The target is the PqqA binding protein of Alphaproteobacteria. Its site spans an exposed strand edge, the arginine-rich surface around it and an adjoining helical face.

Target sequence: MSRPDAFRPARSGPPDLDESSVPSFPRGVRLRHDEARNQWVVLAPERAFVPDEIALEILRLVDGEATLAGIIDTLAARYAAPREEIAADVLGMVDDLAGKGALRG

The starting design is an 87-residue minibinder: QNLLEKFGGEYNYEVIIKPEDLGYENVEELPEPLFEVYQKIMDNLANIYLDRALLPGSKEAKKRIKKYQARVKKYKAELEALKKELQ

In silico complex, binder last:
């Protein structure tokens, strides 16, 4: 019996991302406020993780309709921060989460 | 800023049931009835893992874990019955 690898999906490798990409949560993956532990969690079929404050801000903007460009623009305006810094953070986060099977896009 | 260093924690838990055990290549291919029960199992396992990882020693967490374990047992039986019906 082969061990399922929620960290490395069967098609393996993170997708190539650019700002025109539209991220979404795969089937069975969702962001949930965990009342029992009073924190936000990302639940996936084979893993769970607790996003920090910045990751949570990014994840709250993932709706399967907004592009990464739109998400980056929203966060850059919200934090009054250089867009290129926000873009690097968002693209890196989404790429990591995609490699873990927590996002697709 | 490196967002990966700011994740509050990533917790993998050992998967006791996977799509291949049900005859499917991956989660995306699970028929809806199997997927719904599969997800309930995984959610309860995640809750057990999170209580153990985040609240070790908590009396309230130990009580919740017992409830989650009972649900896992119940849903595993339900899943096996559905698996047989769908063969």
């Amino acid at each position: 019996m082969s061990r399922p690898d929620a960290f490395r999906p069967a098609r393996s490798g993170p997708p190539d991302l650019d700002e025109s990409s539209v991220p979404s949560f795969p089937r069975g993956v969702r962001l949930r406020h965990d009342e029992a532990r009073n924190q936000w969690v990302v639940l996936a079929p084979e893993r769970a993780f607790v996003p920090d404050e910045i990751a949570l801000e990014i994840l709250r903007l993932v709706d399967g309709e907004a592009t990464l460009a739109g998400i980056i623009d929203t966060l850059a305006a919200r934090y009054a921060a250089p867009r290129e810094e926000i873009a690097a953070d968002v693209l890196g986060m989404v790429d990591d989460l995609a490699g873990k099977g927590a996002l697709r896009g | 800023q490196n967002l990966l260093e700011k994740f509050g924690g990533e917790y993998n838990y050992e998967v006791i049931i996977k799509p291949e055990d049900l005859g499917y290549e991956n989660v995306e291919e699970l028929p809806e009835p199997l997927f719904e029960v599969y997800q309930k199992i995984m959610d309860n396992l995640a809750n057990i893992y999170l209580d153990r990882a985040l609240l070790p020693g908590s009396k309230e967490a130990k009580k919740r874990i017992k409830k989650y374990q009972a649900r896992v047992k119940k849903y595993k039986a339900e899943l096996e019955a559905l698996k047989k019906e769908l063969q």

The binder's short strand pairs with target A48 and V50, while its first helix lies against target M93, D96 and L97. A long loop passes target P45, E46 and R27, and the second helix runs past target R30 and R37. All structures and binding effects described here come from computation, not measurement.

The first step is L4K/Y38L/L55E. Binder L4, in the first helix, rests on target D96; Y38, in the second, grazes target P45; and the loop residue L55 lies against target R37. The predicted interaction between the target and this variant suffers. Binder K4 only brushes target D89, L38 has no lasting contact, and E55 meets target R37 without forming a salt bridge. Binder N47 also loses its hydrogen bond to that arginine. Any of these changes could contribute, and the starting design remains the parent sequence.

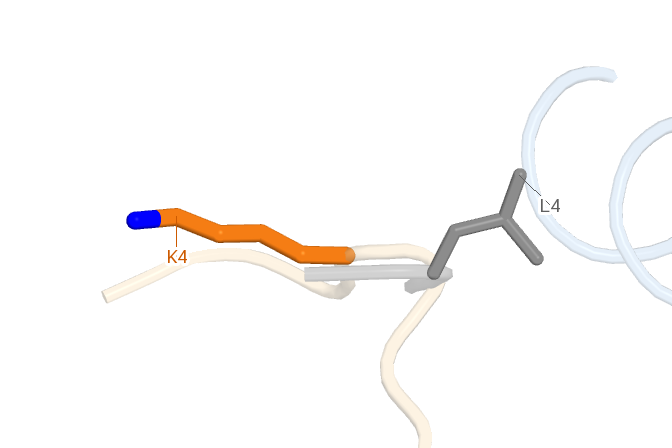
L4K with the old binder laid onto the new pose; close-ups show the old side chain in gray, the new in orange and any target residues in blue. Each close-up shows one of several predicted models, with close polar atoms joined by dashes; the text follows the consensus of the predictions, so the two can differ.

Next comes F7Y/Y11I. Binder F7 ends the first helix against target F49, P51 and L97, and binder Y11 pairs through its backbone with target A48. The model suggests that F7Y/Y11I leaves affinity higher than before. Binder Y7 settles against target M93 and makes a backbone hydrogen bond with target D52, while I11 preserves the pairing. Isoleucine favors strands and may steady this one, though neither mutation is tested alone. Both enter the parent sequence.

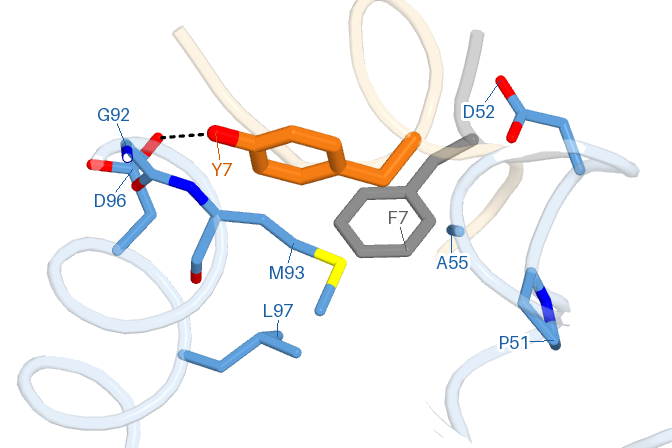
F7Y among target P51, D52, M93, D96 and L97.

E28I/F35Q alters two neighbors of target R27. Binder E28, in the long loop, hydrogen-bonds to it and forms a salt bridge with target R104; binder F35, in the second helix, covers target R27 and G28. Owing to these mutations, the modelled complex weakens greatly. The variant cannot be placed reliably, so its contacts are unknown. Removing a charge pair and an aromatic cover together plausibly loosens this end of the interface, and neither mutation is kept.

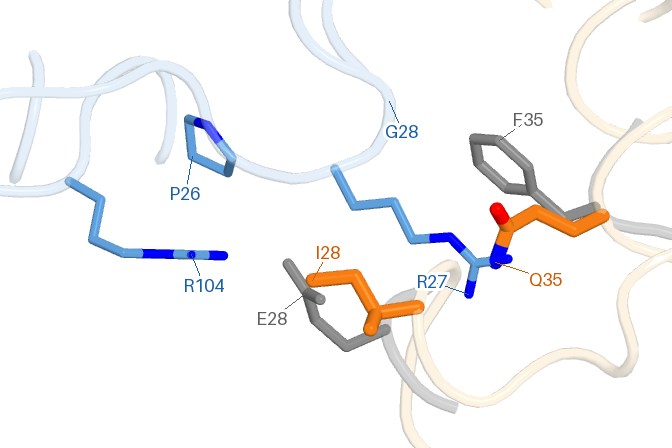
E28I/F35Q laid onto the earlier pose, beside target P26, R27, G28 and R104.

I11D/L50E replaces two hydrophobic binder residues: I11, paired with target A48, and L50, which reaches from the second helix to target R37 and V41. Applied to this binder, the pair is predicted to be highly detrimental to binding. No dependable arrangement of the complex emerges. Aspartate is a poor strand former and glutamate a poor partner for valine, so either could be responsible. The parent sequence stands.

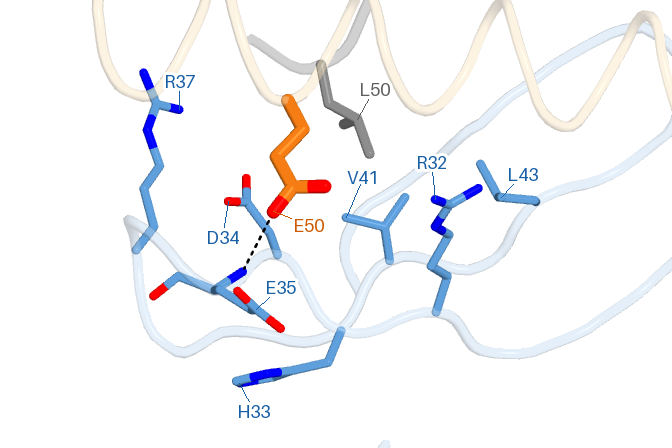
L50E near target R32, D34, R37, V41 and L43.

V15P/K18P puts two prolines in the long loop, where binder V15 leans on target E46 and binder K18 just reaches it. Given these mutations, predicted binding drops. Neither proline holds a contact with the target. Proline restricts the backbone and may keep the loop from following the surface here. Both are discarded.

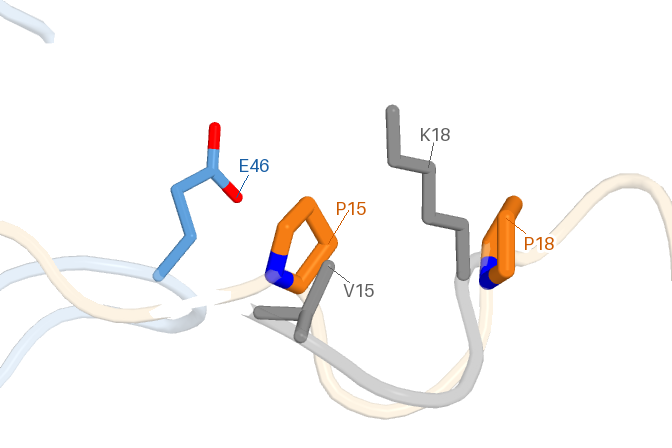
V15P/K18P beside target E46.

Q39E/L50R adds charges to the second helix. Binder Q39 skims target G28 and R30, and binder L50 sits on target R37 and V41. The computed interaction with this variant suffers badly. Yet binder E39 gains a salt bridge with target R30, and binder R50 gains one with target D34 plus a hydrogen bond to target Q39. The new arginine also lies close to target R37, so repulsion and the cost of burying charge may outweigh those gains. The parent sequence is unchanged.

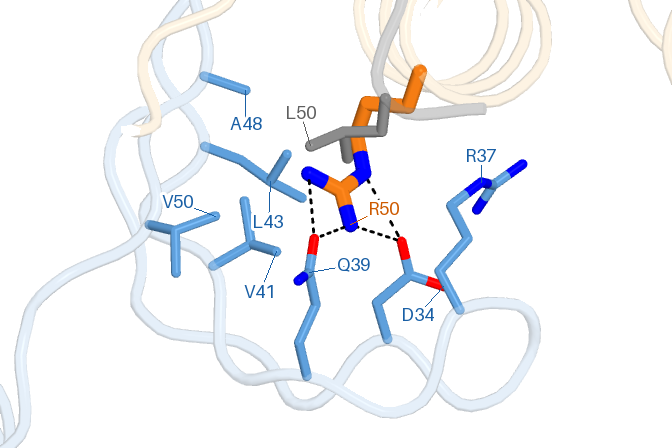
L50R among target D34, R37, Q39 and V41.

F35V/Y68R shrinks the binder side chain covering target R27 and G28 and replaces a third-helix tyrosine at the fringe of target A36 and R37. The model suggests that this leaves affinity far lower than before. It finds no trustworthy pose. Valine probably cannot cover what the ring did, and the added arginine might be repelled by target R37. Neither carries forward.

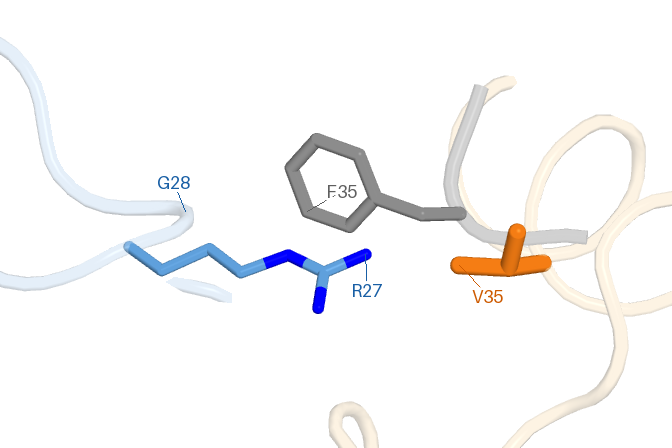
F35V beside target R27 and G28.

The next step, N12Y/L55M, changes two marginal contacts: binder N12, in the strand, brushes target E46 and R47, and binder L55 now only grazes target R37. With these mutations, the modelled complex stays about as stable as before. Binder Y12 lies against target R47 and binder M55 against target R37, but binder E10 loses a salt bridge with target K100. Gains and loss may cancel, and the parent sequence is retained.

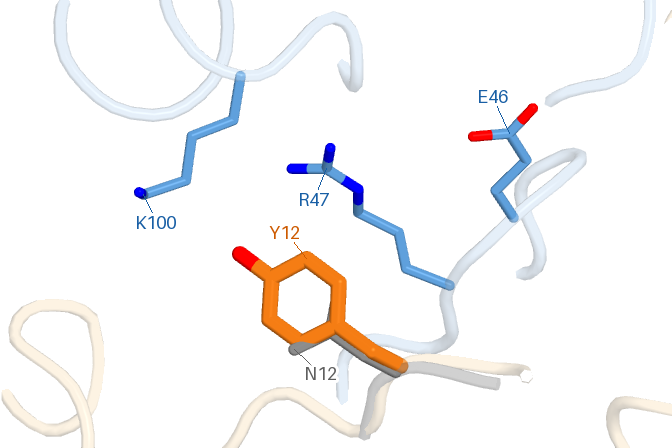
N12Y with target E46, R47 and K100.

E5N/E10Y/N12P spans the first helix and strand. Binder E5 has no regular partner, E10 bridges to target R47 and K100 while touching target F49, and N12 lightly meets target E46 and R47. Together the mutations are predicted to be beneficial for binding. Binder Y10 nestles among target R47, F49, L97 and K100 and hydrogen-bonds to target D96, whereas N5 and P12 add no contacts. The ring's broader packing may help, as may a backbone stiffened by proline. All three join the parent sequence.

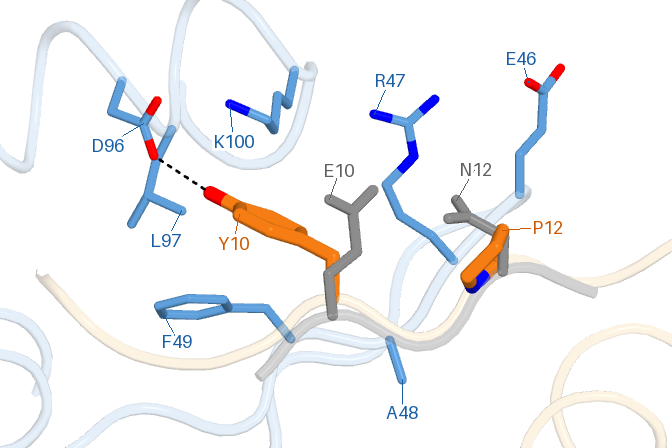
E10Y/N12P with target E46, R47, F49, D96, L97 and K100.

Y13Q/E29D returns to the long loop. Binder Y13 hydrogen-bonds to the backbone of target A44, R47 and A48 and lies along target P45 through A48; binder E29 scarcely reaches target R27. Given this pair, expected binding drops sharply. Binder Q13 holds no stable contact, D29 remains peripheral, and the binder shifts, breaking the backbone bond between its Y7 and target D52. Loss of the tyrosine as an anchor is the likelier cause. The variant is set aside.

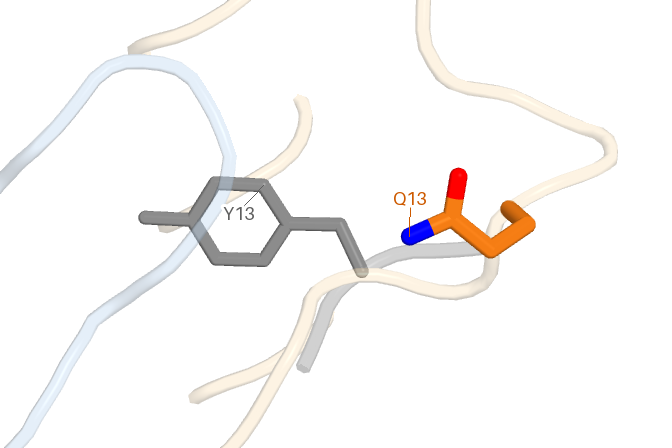
Y13Q, with the old binder laid onto the new pose.

L3E/F35I changes binder L3, which at this stage has no persistent contact, and binder F35, over target R27 and G28. The predicted interaction suffers severely. Binder E3 finds no partner and I35 hardly reaches target R27, which loses hydrogen bonds with binder V27, E28 and L30. This suggests that the flat ring holds the arginine where the loop can grip it, a job that branched aliphatic side chains may do poorly. The parent sequence stays.

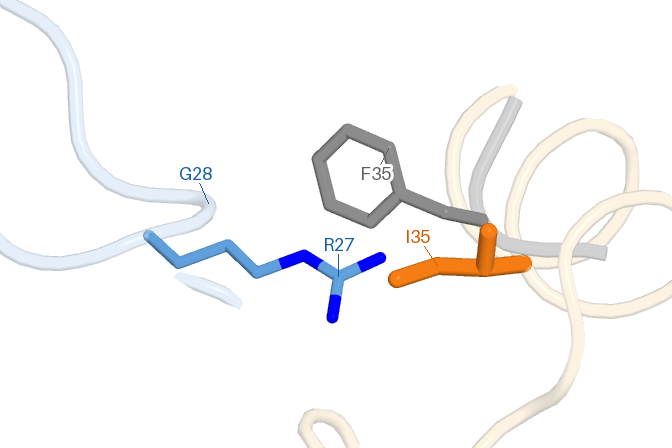
F35I beside target R27 and G28.

Y13V/P31E replaces the binder tyrosine lying along target A44 through A48, together with a proline at the edge of target R27. The model puts affinity far below that of the parent sequence, which is kept. Binder V13 only skims target A48, F49 and V50, the pose moves, and backbone bonds from binder Y7 and G9 to target D52 and V50 disappear. As with glutamine, the replacement seems unable to supply tyrosine's combination of a broad ring and a far-reaching hydroxyl.

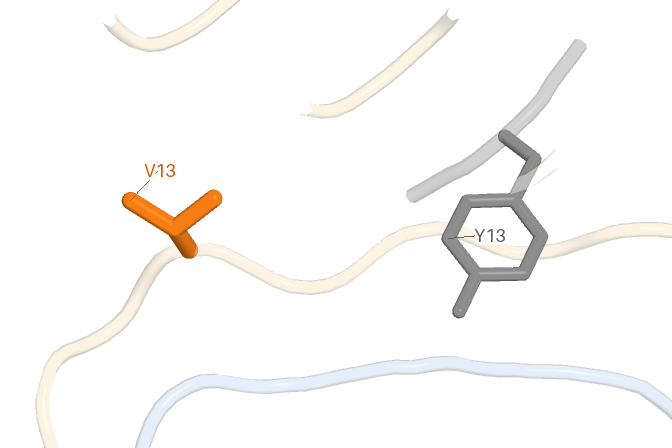
Y13V, with the old binder laid onto the new pose.

Y7F/Y10E/I16D restores two starting residues and changes a loop position with no settled contact. Binder Y7 touches target D52, G92 and M93, and binder Y10 touches target R47, F49, D96, L97 and K100. Owing to these mutations, the complex is predicted to weaken. Binder F7 packs among target F49, P51 and L97 but lacks the backbone bond to target D52, while E10 regains its salt bridge with target R47. The lost hydrogen bonding may matter, although an effect of I16D on the loop cannot be excluded. None is adopted.

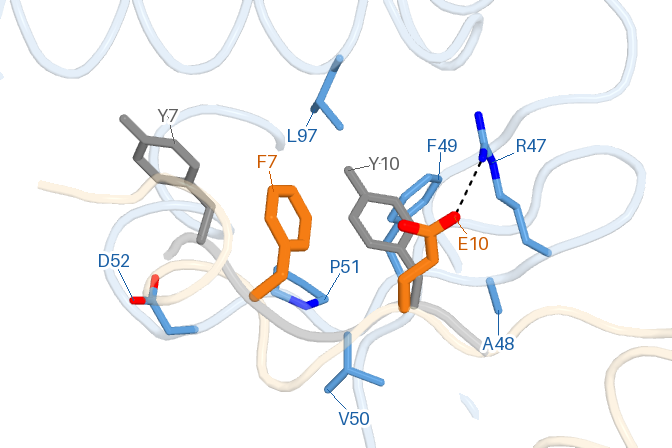
Y7F/Y10E with target R47, F49, P51, D52 and L97, the old binder laid onto the new pose.

Y10D/N47D introduces two aspartates. Binder Y10 lies between target R47 and the helical face, and binder N47, in the second helix, hydrogen-bonds to target R37. Applied to this binder, the pair is predicted to benefit binding. Binder D10 forms a salt bridge with target R47, and binder D47 with target R32 and R37, despite the nearby target D34. Matching these arginines apparently more than repays the lost aromatic packing, though each mutation's share is unknown. Both pass into the parent sequence.

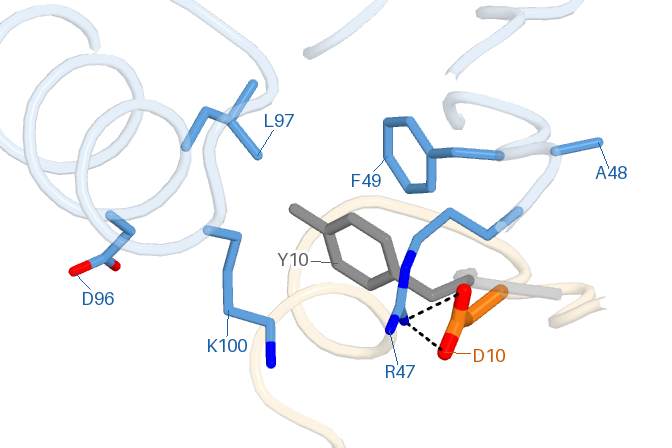
Y10D with target R47, F49, D96, L97 and K100.

L54A/R64P changes binder L54, which lightly touches target R37, Q39 and V50 from the second helix, and binder R64, whose charge sits near target R37 from the third. Given these mutations, computed binding drops. Binder A54 only grazes target R37, P64 makes no lasting contact, and binder Y13 loses its hydrogen bond to target A44. Removing a like charge should help, so a proline-strained helix or the smaller side chain at binder position 54 presumably costs more. The parent sequence holds.

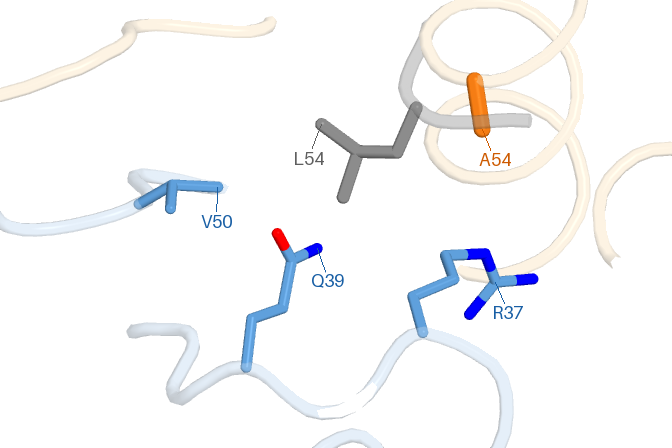
L54A near target R37, Q39 and V50.

Q1W/M42S alters the binder's first residue, which brushes target K100, and a second-helix methionine resting on target P45. The modelled interaction suffers heavily. Binder W1 lodges among target I54, I58, L75, Y79 and I86, and binder S42 hydrogen-bonds to the backbone of target P45. These gains do not explain the result. Possibly the tryptophan draws the first helix away, since binder L4 leaves target R47 and F49, or the methionine's packing is missed. Neither mutation is kept.

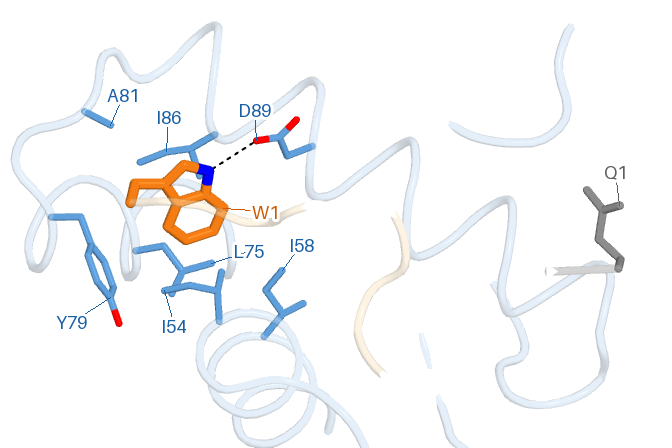
Q1W among target I54, I58, L75, Y79 and I86, the old binder laid onto the new pose.

The best design carries E5N/F7Y/E10D/Y11I/N12P/N47D, has a confidently modelled interface, and is predicted to bind far better than the start.

Its sequence is: QNLLNKYGGDIPYEVIIKPEDLGYENVEELPEPLFEVYQKIMDNLADIYLDRALLPGSKEAKKRIKKYQARVKKYKAELEALKKELQ

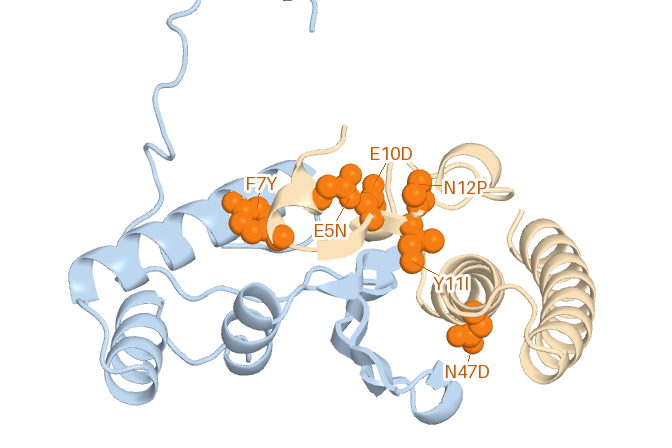
The whole final complex, with the target in pale blue, the binder in pale orange and side chains that differ from the start as orange spheres.

The predictions favor a binder that pairs its backbone with target A48, V50 and D52, with tyrosine at binder position 7 and a strand-forming residue such as isoleucine at 11. Two binder rings appear to anchor the interface: Y13 along target A44 through A48, and F35 over target R27, which the long loop holds by hydrogen bonds. Every variant replacing either fares far worse in the model, although each also carries a second mutation.

Around these anchors, the predictions favor acidic side chains facing arginines: binder D10 at target R47, E32 at target R27, D43 at target R30, D47 at target R32 and R37, and D51 at target R37. Binder position 10 also accommodates tyrosine. Hydrophobic side chains appear preferable at binder M42, on target P45, and binder L50, on target V41. With the caution that all mutations come in combination, the predictions argue against either charge at binder position 50, prolines at 15, 18 or 64, and a bulky aromatic at 1, even where such changes add contacts.